Biochemist: Which surface of the target, a TfoX N-terminal domain-containing protein from Actinomycetota, does this nanobody cover?

Target: MMPKVSEEAIAEYDAVAAGLESAGVVRGSMFGMPCLKTGKKVLAGMFGDAMTFKLPPEPREKALALPGVEAFDPGMGRPMKEWVVIPLTQSAVWPDYAAEALEYVAG

Starting binder: QLQLVESGGGLVQAGGSLRLSCTASGSVIIMGWFRQGPGKEREFVASIFVGNGITYYVDSVKGRFTISRDNAKNTLYLQMNSLKSEDTAVYYCAAQAGGDYWEEEHWGKGTRVTVSS

A model of the two together, with the target as the first chain:
């Protein structure tokens, strides 16, 4: 079970969201999980202490090579297409992958 | 077309309990409860992932409400204990069916819960 999201994870997520405000990215929520949207499309979100990102093939493959990064499975027993989960331990890369996700989803 | 049918709403005294149910007509990835109180915007209450049972709750209901599922019946439950007047709302079942995740939400018609003092 995923209990509470830590204060550190929230702070790092908030920084990512703030960094994309000028590009028109807005905050939303999907069934209690905070997410980032451009128009009606979700580009990223929180999942426990981690963030999820929708990525095209090359950035996705690069992300999956990092320690602790996995294809995103929200409890279906199989991964969602195009989505990765990047743990809090790798939060330094969150802003870069959020920008990649925005470009992919908007473009 | 996925259909969500809620039941279990009603009038209850503060401190009392109710159990809401929602039956889905087809496959779902995540189900949840939202509520809309008088003059307020719809707010998230609780959700559960079908595959692994991970749950989320809004802070104001933690410890009082429990979300659960009967997978065989494709039925979502919300056990509401220690009800307060501020819990008065129309409660909506919601689900995401699959396909391209995060893009299609389905909603029931809602069931009214009134908590009296």
């Amino acid at each position: 079970m995923m209990p509470k999201v830590s204060e550190e994870a929230i702070a790092e997520y908030d920084a990512v969201a703030a960094g994309l405000e000028s590009a028109g990215v807005v905050r939303g929520s999907m069934f209690g999980m905070p997410c980032l949207k451009t128009g009606k499309k979700v580009l990223a979100g929180m999942f426990g202490d981690a963030m999820t990102f929708k990525l095209p093939p090359e950035p996705r493959e690069k992300a999956l090579a990092l320690p602790g990064v996995e294809a995103f499975d929200p409890g279906m027993g199989r991964p969602m297409k195009e989505w990765v989960v990047i743990p809090l331990t790798q939060s330094a890369v969150w802003p870069d992958y959020a920008a990649e996700a925005l470009e992919y989803v908007a473009g | 077309q996925l259909q969500l049918v809620e039941s279990g709403g009603g009038l209850v005294q503060a401190g009392g309990s109710l159990r809401l149910s929602c039956t889905a007509s087809g496959s779902v990835i995540i189900m949840g409860w939202f509520r809309q109180g008088p003059g307020k915007e719809r707010e998230f209450v609780a959700s559960i992932f079908v595959g692994n049972g991970i749950t989320y709750y809004v802070d104001s209901v933690k410890g009082r409400f429990t979300i659960s599922r009967d997978n065989a019946k494709n039925t979502l439950y919300l056990q509401m204990n220690s009800l307060k007047s501020e819990d008065t709302a129309v409660y909506y079942c919601a689900a995401q069916a699959g396909g391209d995740y995060w893009e299609e939400e389905h909603w029931g018609k809602g069931t009214r819960v009134t908590v009296s003092s």

Structural biologist: A largely hydrophobic patch of strands and loops, including target Phe31, Met33, Pro74 and Trp83. All structures and binding effects here are computed, not measured, and may be mistaken.

Biochemist: We begin with I54R and Y101F. Binder Ile54 touches target Met2, and binder Tyr101 meets target Phe72, Pro74 and Met80. Better, worse or equivalent?

Structural biologist: Predicted equivalent, so the parent sequence stays. Arginine grazes target Pro3, phenylalanine adds target Met33, and binder Trp102 gains a hydrogen bond to target Thr52, without net benefit.

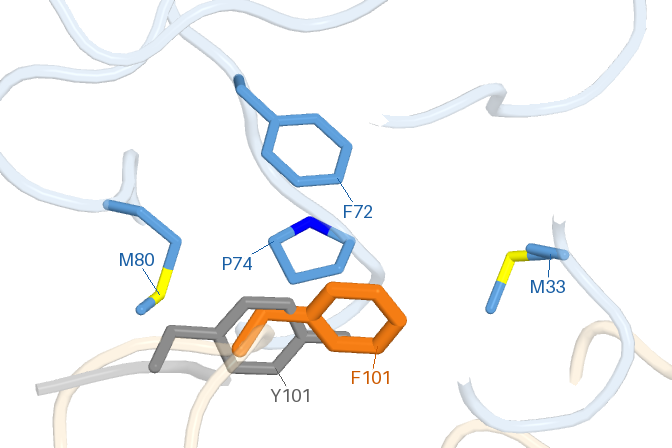
Y101F beside target Met33, Phe72, Pro74 and Met80, with the old side chain gray, the new orange and the target blue. Throughout, dashed lines are the polar contacts of just the one model drawn; the description keeps to bonds found in a majority of the models.

Biochemist: Y101F returns with Q96A, whose glutamine lies against target Phe31. Does binding get worse or better?

Structural biologist: Better, the prediction says, and both carry forward. Alanine still touches target Phe31, and the Met33 and Thr52 gains recur. Since both rounds share Y101F, removing a polar group beside the target ring plausibly helps.

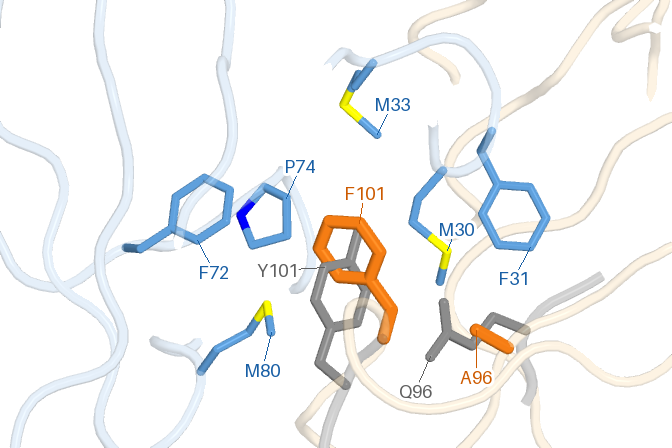
Y101F and Q96A with target Phe31, Met33 and Phe72.

Biochemist: Next come I30L, F49M, A95W and D100V. The isoleucine and, faintly, the alanine touch target Phe31; the phenylalanine meets target Met33, Phe47 and Pro74; the aspartate hydrogen-bonds to target Trp83. Does binding go down?

Structural biologist: Yes, predicted binding falls steeply. The complex cannot be modelled reliably, so contacts cannot identify a culprit.

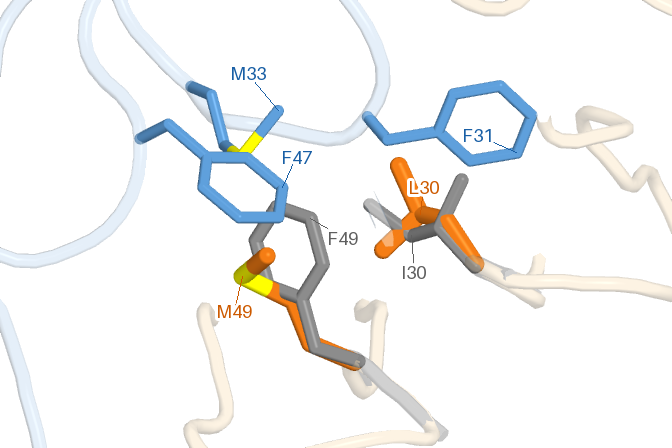
F49M and I30L near target Phe31, Met33 and Phe47, with the old binder overlaid on the new pose.

Biochemist: Binder Gly51 grazes target Gly75, and binder Ile54 now lacks a steady partner. Does binding rise after G51A and I54V?

Structural biologist: No, it is predicted to stay flat, and neither is kept. Alanine settles against target Gly75 and valine against Pro3, perhaps offset by binder Phe49 losing target Pro74.

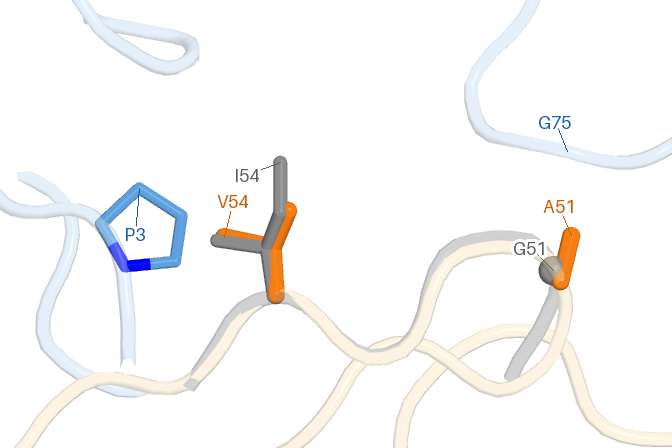
I54V and G51A near target Pro3 and Gly75, with the old binder overlaid on the new pose.

Biochemist: Do G99E and D100T leave affinity intact? The glycine brushes target Met80, while the aspartate contacts it and bonds to target Trp83.

Structural biologist: Predicted affinity actually increases, giving a new parent sequence. Glutamate touches target Met76 and forms a salt bridge with Arg78. Threonine only skims target Met80, but binder Glu103 takes over the bond to target Trp83. The charge pair may explain the gain, though neither edit is isolated.

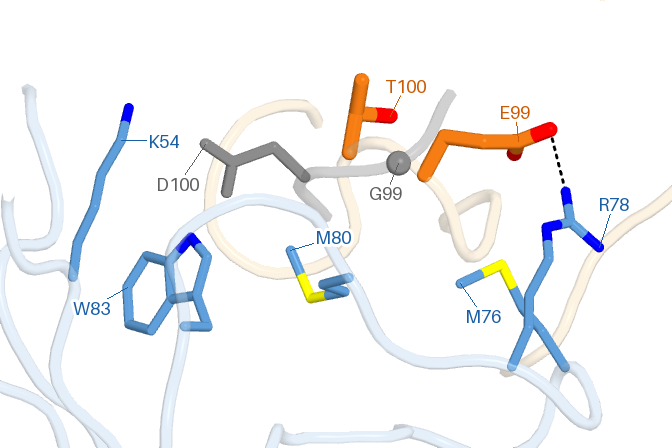
G99E and D100T with target Met76, Arg78, Met80 and Trp83.

Biochemist: What would you expect from G51A, I54V, Y56L and E105M? The first two sites lack steady contacts; the tyrosine touches target Met2 and Met33, the glutamate target Met30 and Phe31.

Structural biologist: I expect stronger binding, and all four are kept. Valine reaches target Met1 and Met2, leucine meets Gly32, and methionine retains glutamate's partners, whose nonpolar surfaces may suit it better. Binder Phe101 adds target Phe47. The first two edits were neutral earlier, which points tentatively to the others.

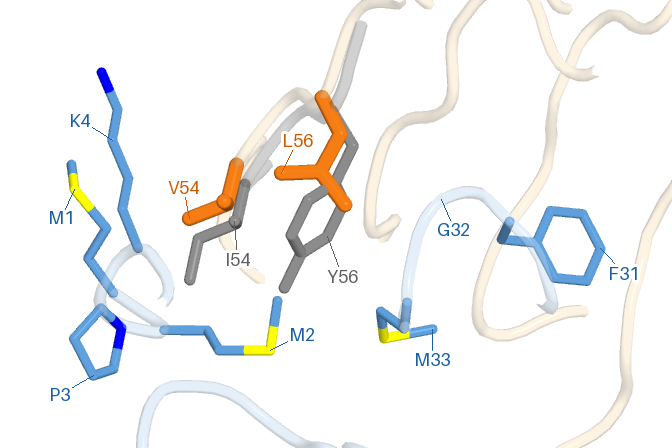
Y56L and I54V with target Met1, Met2, Gly32 and Met33.

Biochemist: Evaluate L56V with A96F, where leucine touches target Gly32 and alanine target Phe31.

Structural biologist: A far worse binder, by prediction. Valine scarcely reaches the target, while phenylalanine contacts target Met30 and Phe31. Lost reach, crowding by the rigid ring, or both could be responsible.

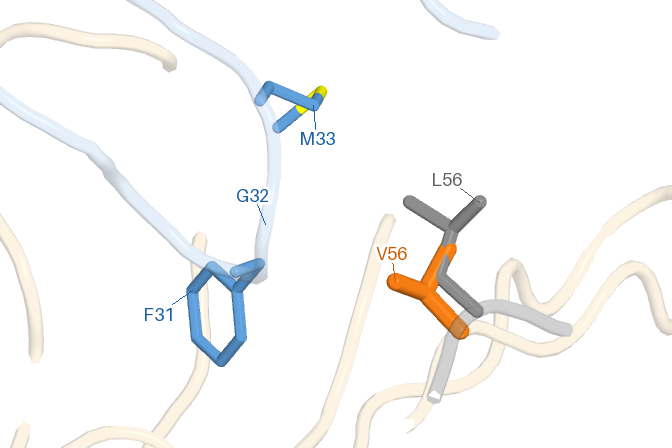
L56V beside target Phe31, Gly32 and Met33.

Biochemist: Is binding worse or better with I30V and G98P? The isoleucine rests on target Phe31; the glycine skims target Pro74, Met76 and Met80.

Structural biologist: Worse, according to the model. Valine keeps target Phe31 and proline rests on Met76, so the contacts offer no clear explanation.

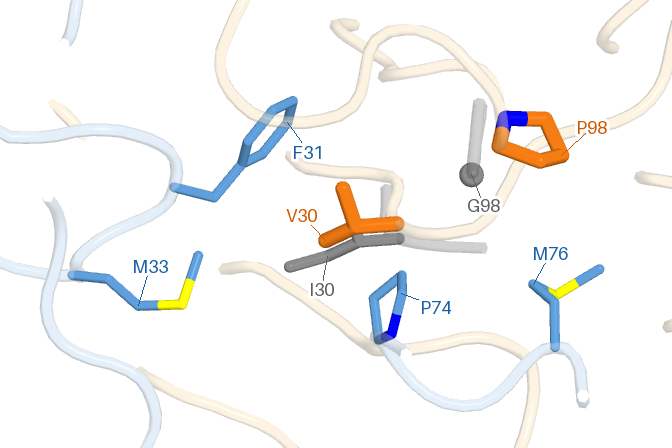
G98P and I30V with target Phe31, Pro74 and Met76.

Biochemist: Now S47I, A51Y, E99L and T100V. The serine hydrogen-bonds to target Phe31's backbone, the glutamate pairs with target Arg78, and the alanine and threonine graze target Gly75 and Met80. Does binding decline?

Structural biologist: Yes, sharply in the prediction, with no trustworthy bound arrangement. The replacements cannot supply that hydrogen bond or salt bridge, which may contribute.

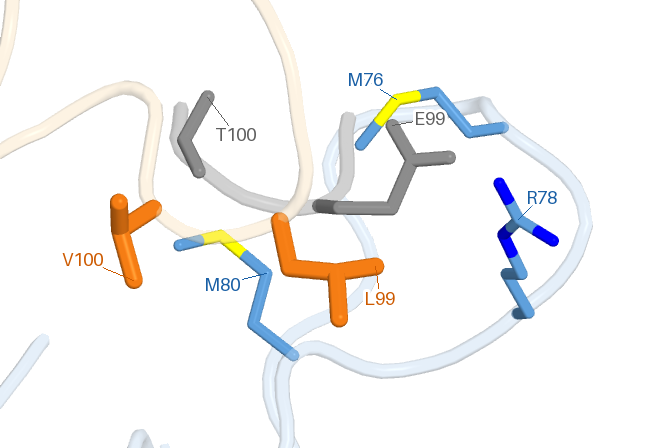
E99L and T100V with target Met76, Arg78 and Met80.

Biochemist: Binder Ile29 now touches target Pro74, and binder Leu56 target Gly32. Does binding rise after I29L and L56D?

Structural biologist: No, modelled binding falls. The new leucine adds target Gly75 and aspartate pairs with Lys4, but binder Ser47 loses its backbone bond and binder Ala96 leaves target Phe31. The salt bridge apparently cannot repay those losses.

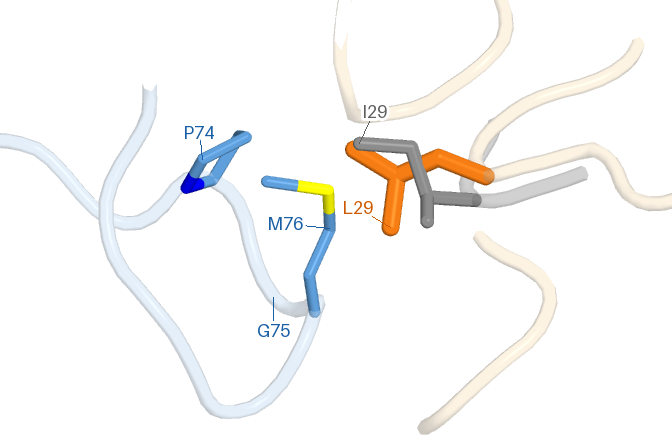
I29L beside target Pro74, Gly75 and Met76.

Biochemist: Does affinity survive A95L and E99R? The alanine brushes target Phe31, and the glutamate contacts target Met76 and Arg78.

Structural biologist: No, predicted affinity drops. Leucine still makes little contact, while arginine puts a positive charge near target Arg78. Trading attraction for repulsion is the likely cost.

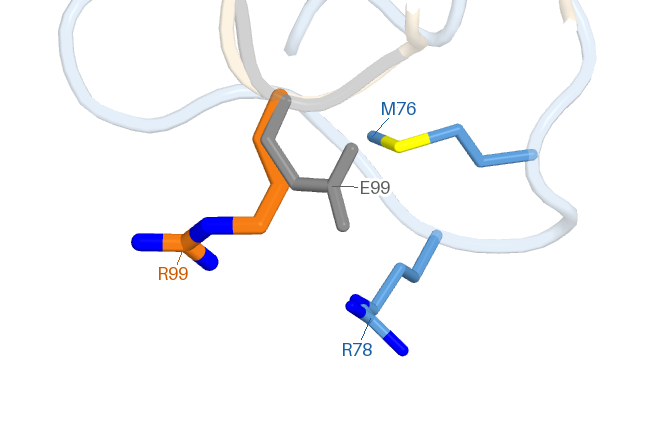
E99R beside target Met76 and Arg78.

Biochemist: What should I29L with A94V do? The old residues touch target Pro74 and Phe31, respectively.

Structural biologist: Weaken binding, the model suggests. Leucine again adds target Gly75 and valine keeps Phe31, while binder Val54 loses target Met1. Both rounds with I29L fare worse, but the contacts do not settle why.

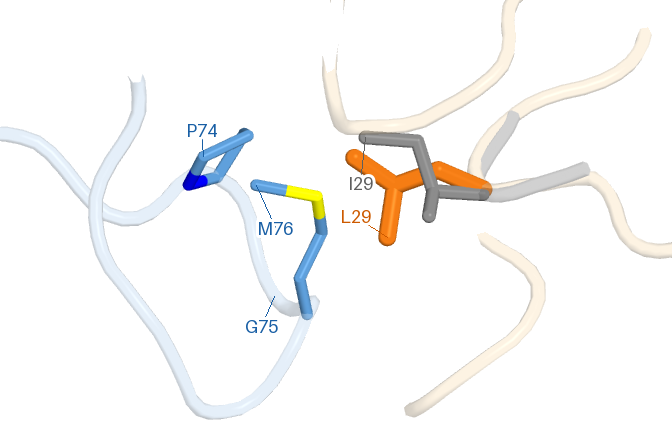
I29L with target Pro74, Gly75 and Met76.

Biochemist: How do you rate L56V with W102V? The leucine meets target Gly32. The tryptophan lies among target Met30, Met33, Val42, Gly45, Met46 and Trp83, hydrogen-bonding to Thr52.

Structural biologist: A much worse predicted binder. Binder Val56 keeps target Gly32, but binder Val102 retains only target Val42 and Trp83, and binder Glu103 loses its hydrogen bond. Valine probably leaves the pocket underfilled, and it lacks tryptophan's ring NH.

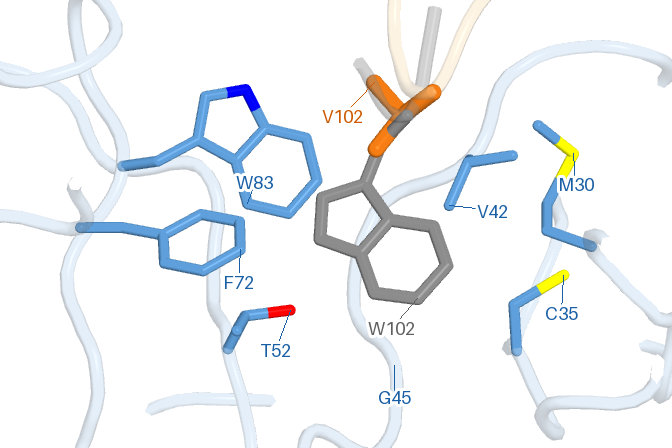
W102V among target Met30, Val42, Thr52 and Trp83.

Biochemist: Do M31F and A96M make binding worse or better? Binder Met31 grazes target Phe31, and binder Ala96 lies against it.

Structural biologist: Neither, by prediction, so the parent sequence stands. The new phenylalanine stays peripheral, and methionine adds target Met30. Binder position 96 seems to tolerate a larger side chain if it is flexible.

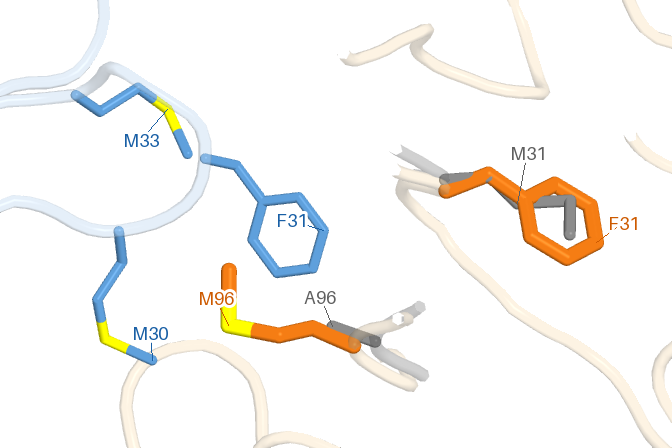
A96M and M31F with target Met30, Phe31 and Met33.

Biochemist: Take I30L, G32V, A51D and E103D. The isoleucine touches target Phe31, the glycine grazes it, and the alanine skims target Gly75. The glutamate pairs with target Lys54 and bonds to Trp83. Does binding go down?

Structural biologist: Yes, far down in the model. Binder Asp103 seems too short for either interaction. Leucine and valine both contact target Phe31, while binder Ser47 loses hold of it, suggesting crowding too.

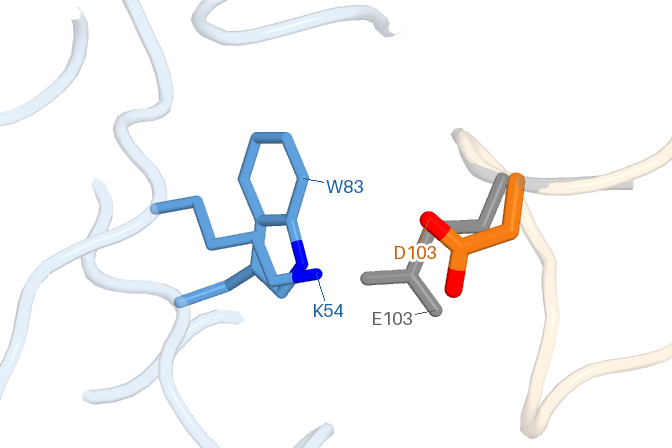
E103D beside target Lys54 and Trp83.

Biochemist: Does binding rise with I29A and G98P? The isoleucine touches target Pro74; the glycine brushes target Pro74, Met76 and Met80.

Structural biologist: Yes, predicted binding rises, and both join the parent sequence. Alanine keeps target Pro74, and binder Ala29, Val50 and Pro98 all meet target Met76. G98P fared worse alongside I30V, so context matters: perhaps the small alanine lets this target loop nestle closer.

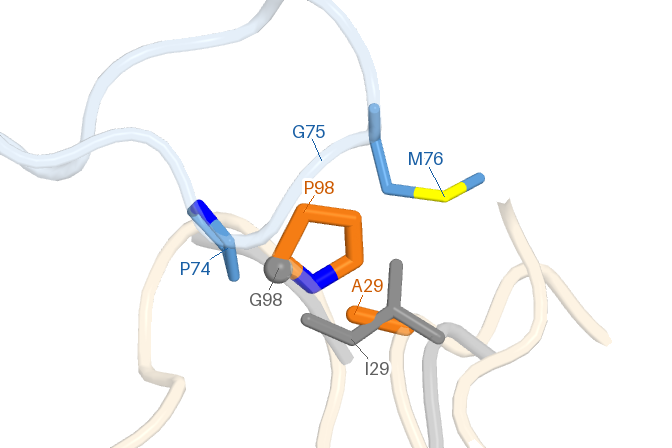
I29A and G98P with target Pro74, Gly75 and Met76.

Biochemist: Do S47T and L56V preserve affinity? The serine bonds to target Phe31's backbone, and the leucine touches target Pro3 and Gly32.

Structural biologist: No, computed affinity drops. Threonine touches target Phe31 but loses the bond despite its hydroxyl, and valine has no stable partner. Either loss could matter.

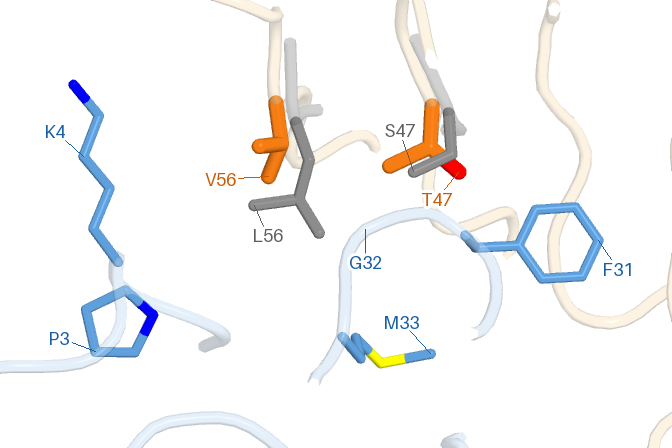
L56V and S47T with target Pro3, Phe31 and Gly32.

Biochemist: Which design comes out best?

Structural biologist: The one from the I29A and G98P round, predicted to bind far better than the start, with a confidently modelled interface: QLQLVESGGGLVQAGGSLRLSCTASGSVAIMGWFRQGPGKEREFVASIFVANGVTLYVDSVKGRFTISRDNAKNTLYLQMNSLKSEDTAVYYCAAAAPETFWEEMHWGKGTRVTVSS

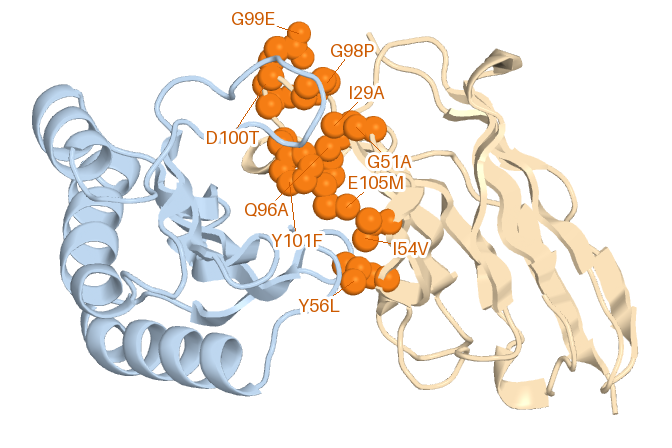
The final complex, target pale blue and binder pale orange, with side chains that differ from the start as orange spheres.

Biochemist: So what does this target want?

Structural biologist: The predictions favor a nonpolar enclosure for target Phe31, built from binder Ile30, Phe34, Phe44, Ala94, Ala96 and Met105, with binder Ser47 bonding to its backbone. They favor aromatic binder Phe49, Phe101 and Trp102 around target Met33, and glutamates at binder positions 99 and 103 facing target Arg78 and Lys54. Binder Ala29 and Pro98 together suit target Met76, while binder Leu56 reaches target Gly32.

They disfavor designs that shrink binder Trp102, shorten Leu56 or Glu103, replace Ser47 or reverse Glu99's charge, and those that crowd target Phe31. Because these edits come in combinations, each individual preference remains an inference.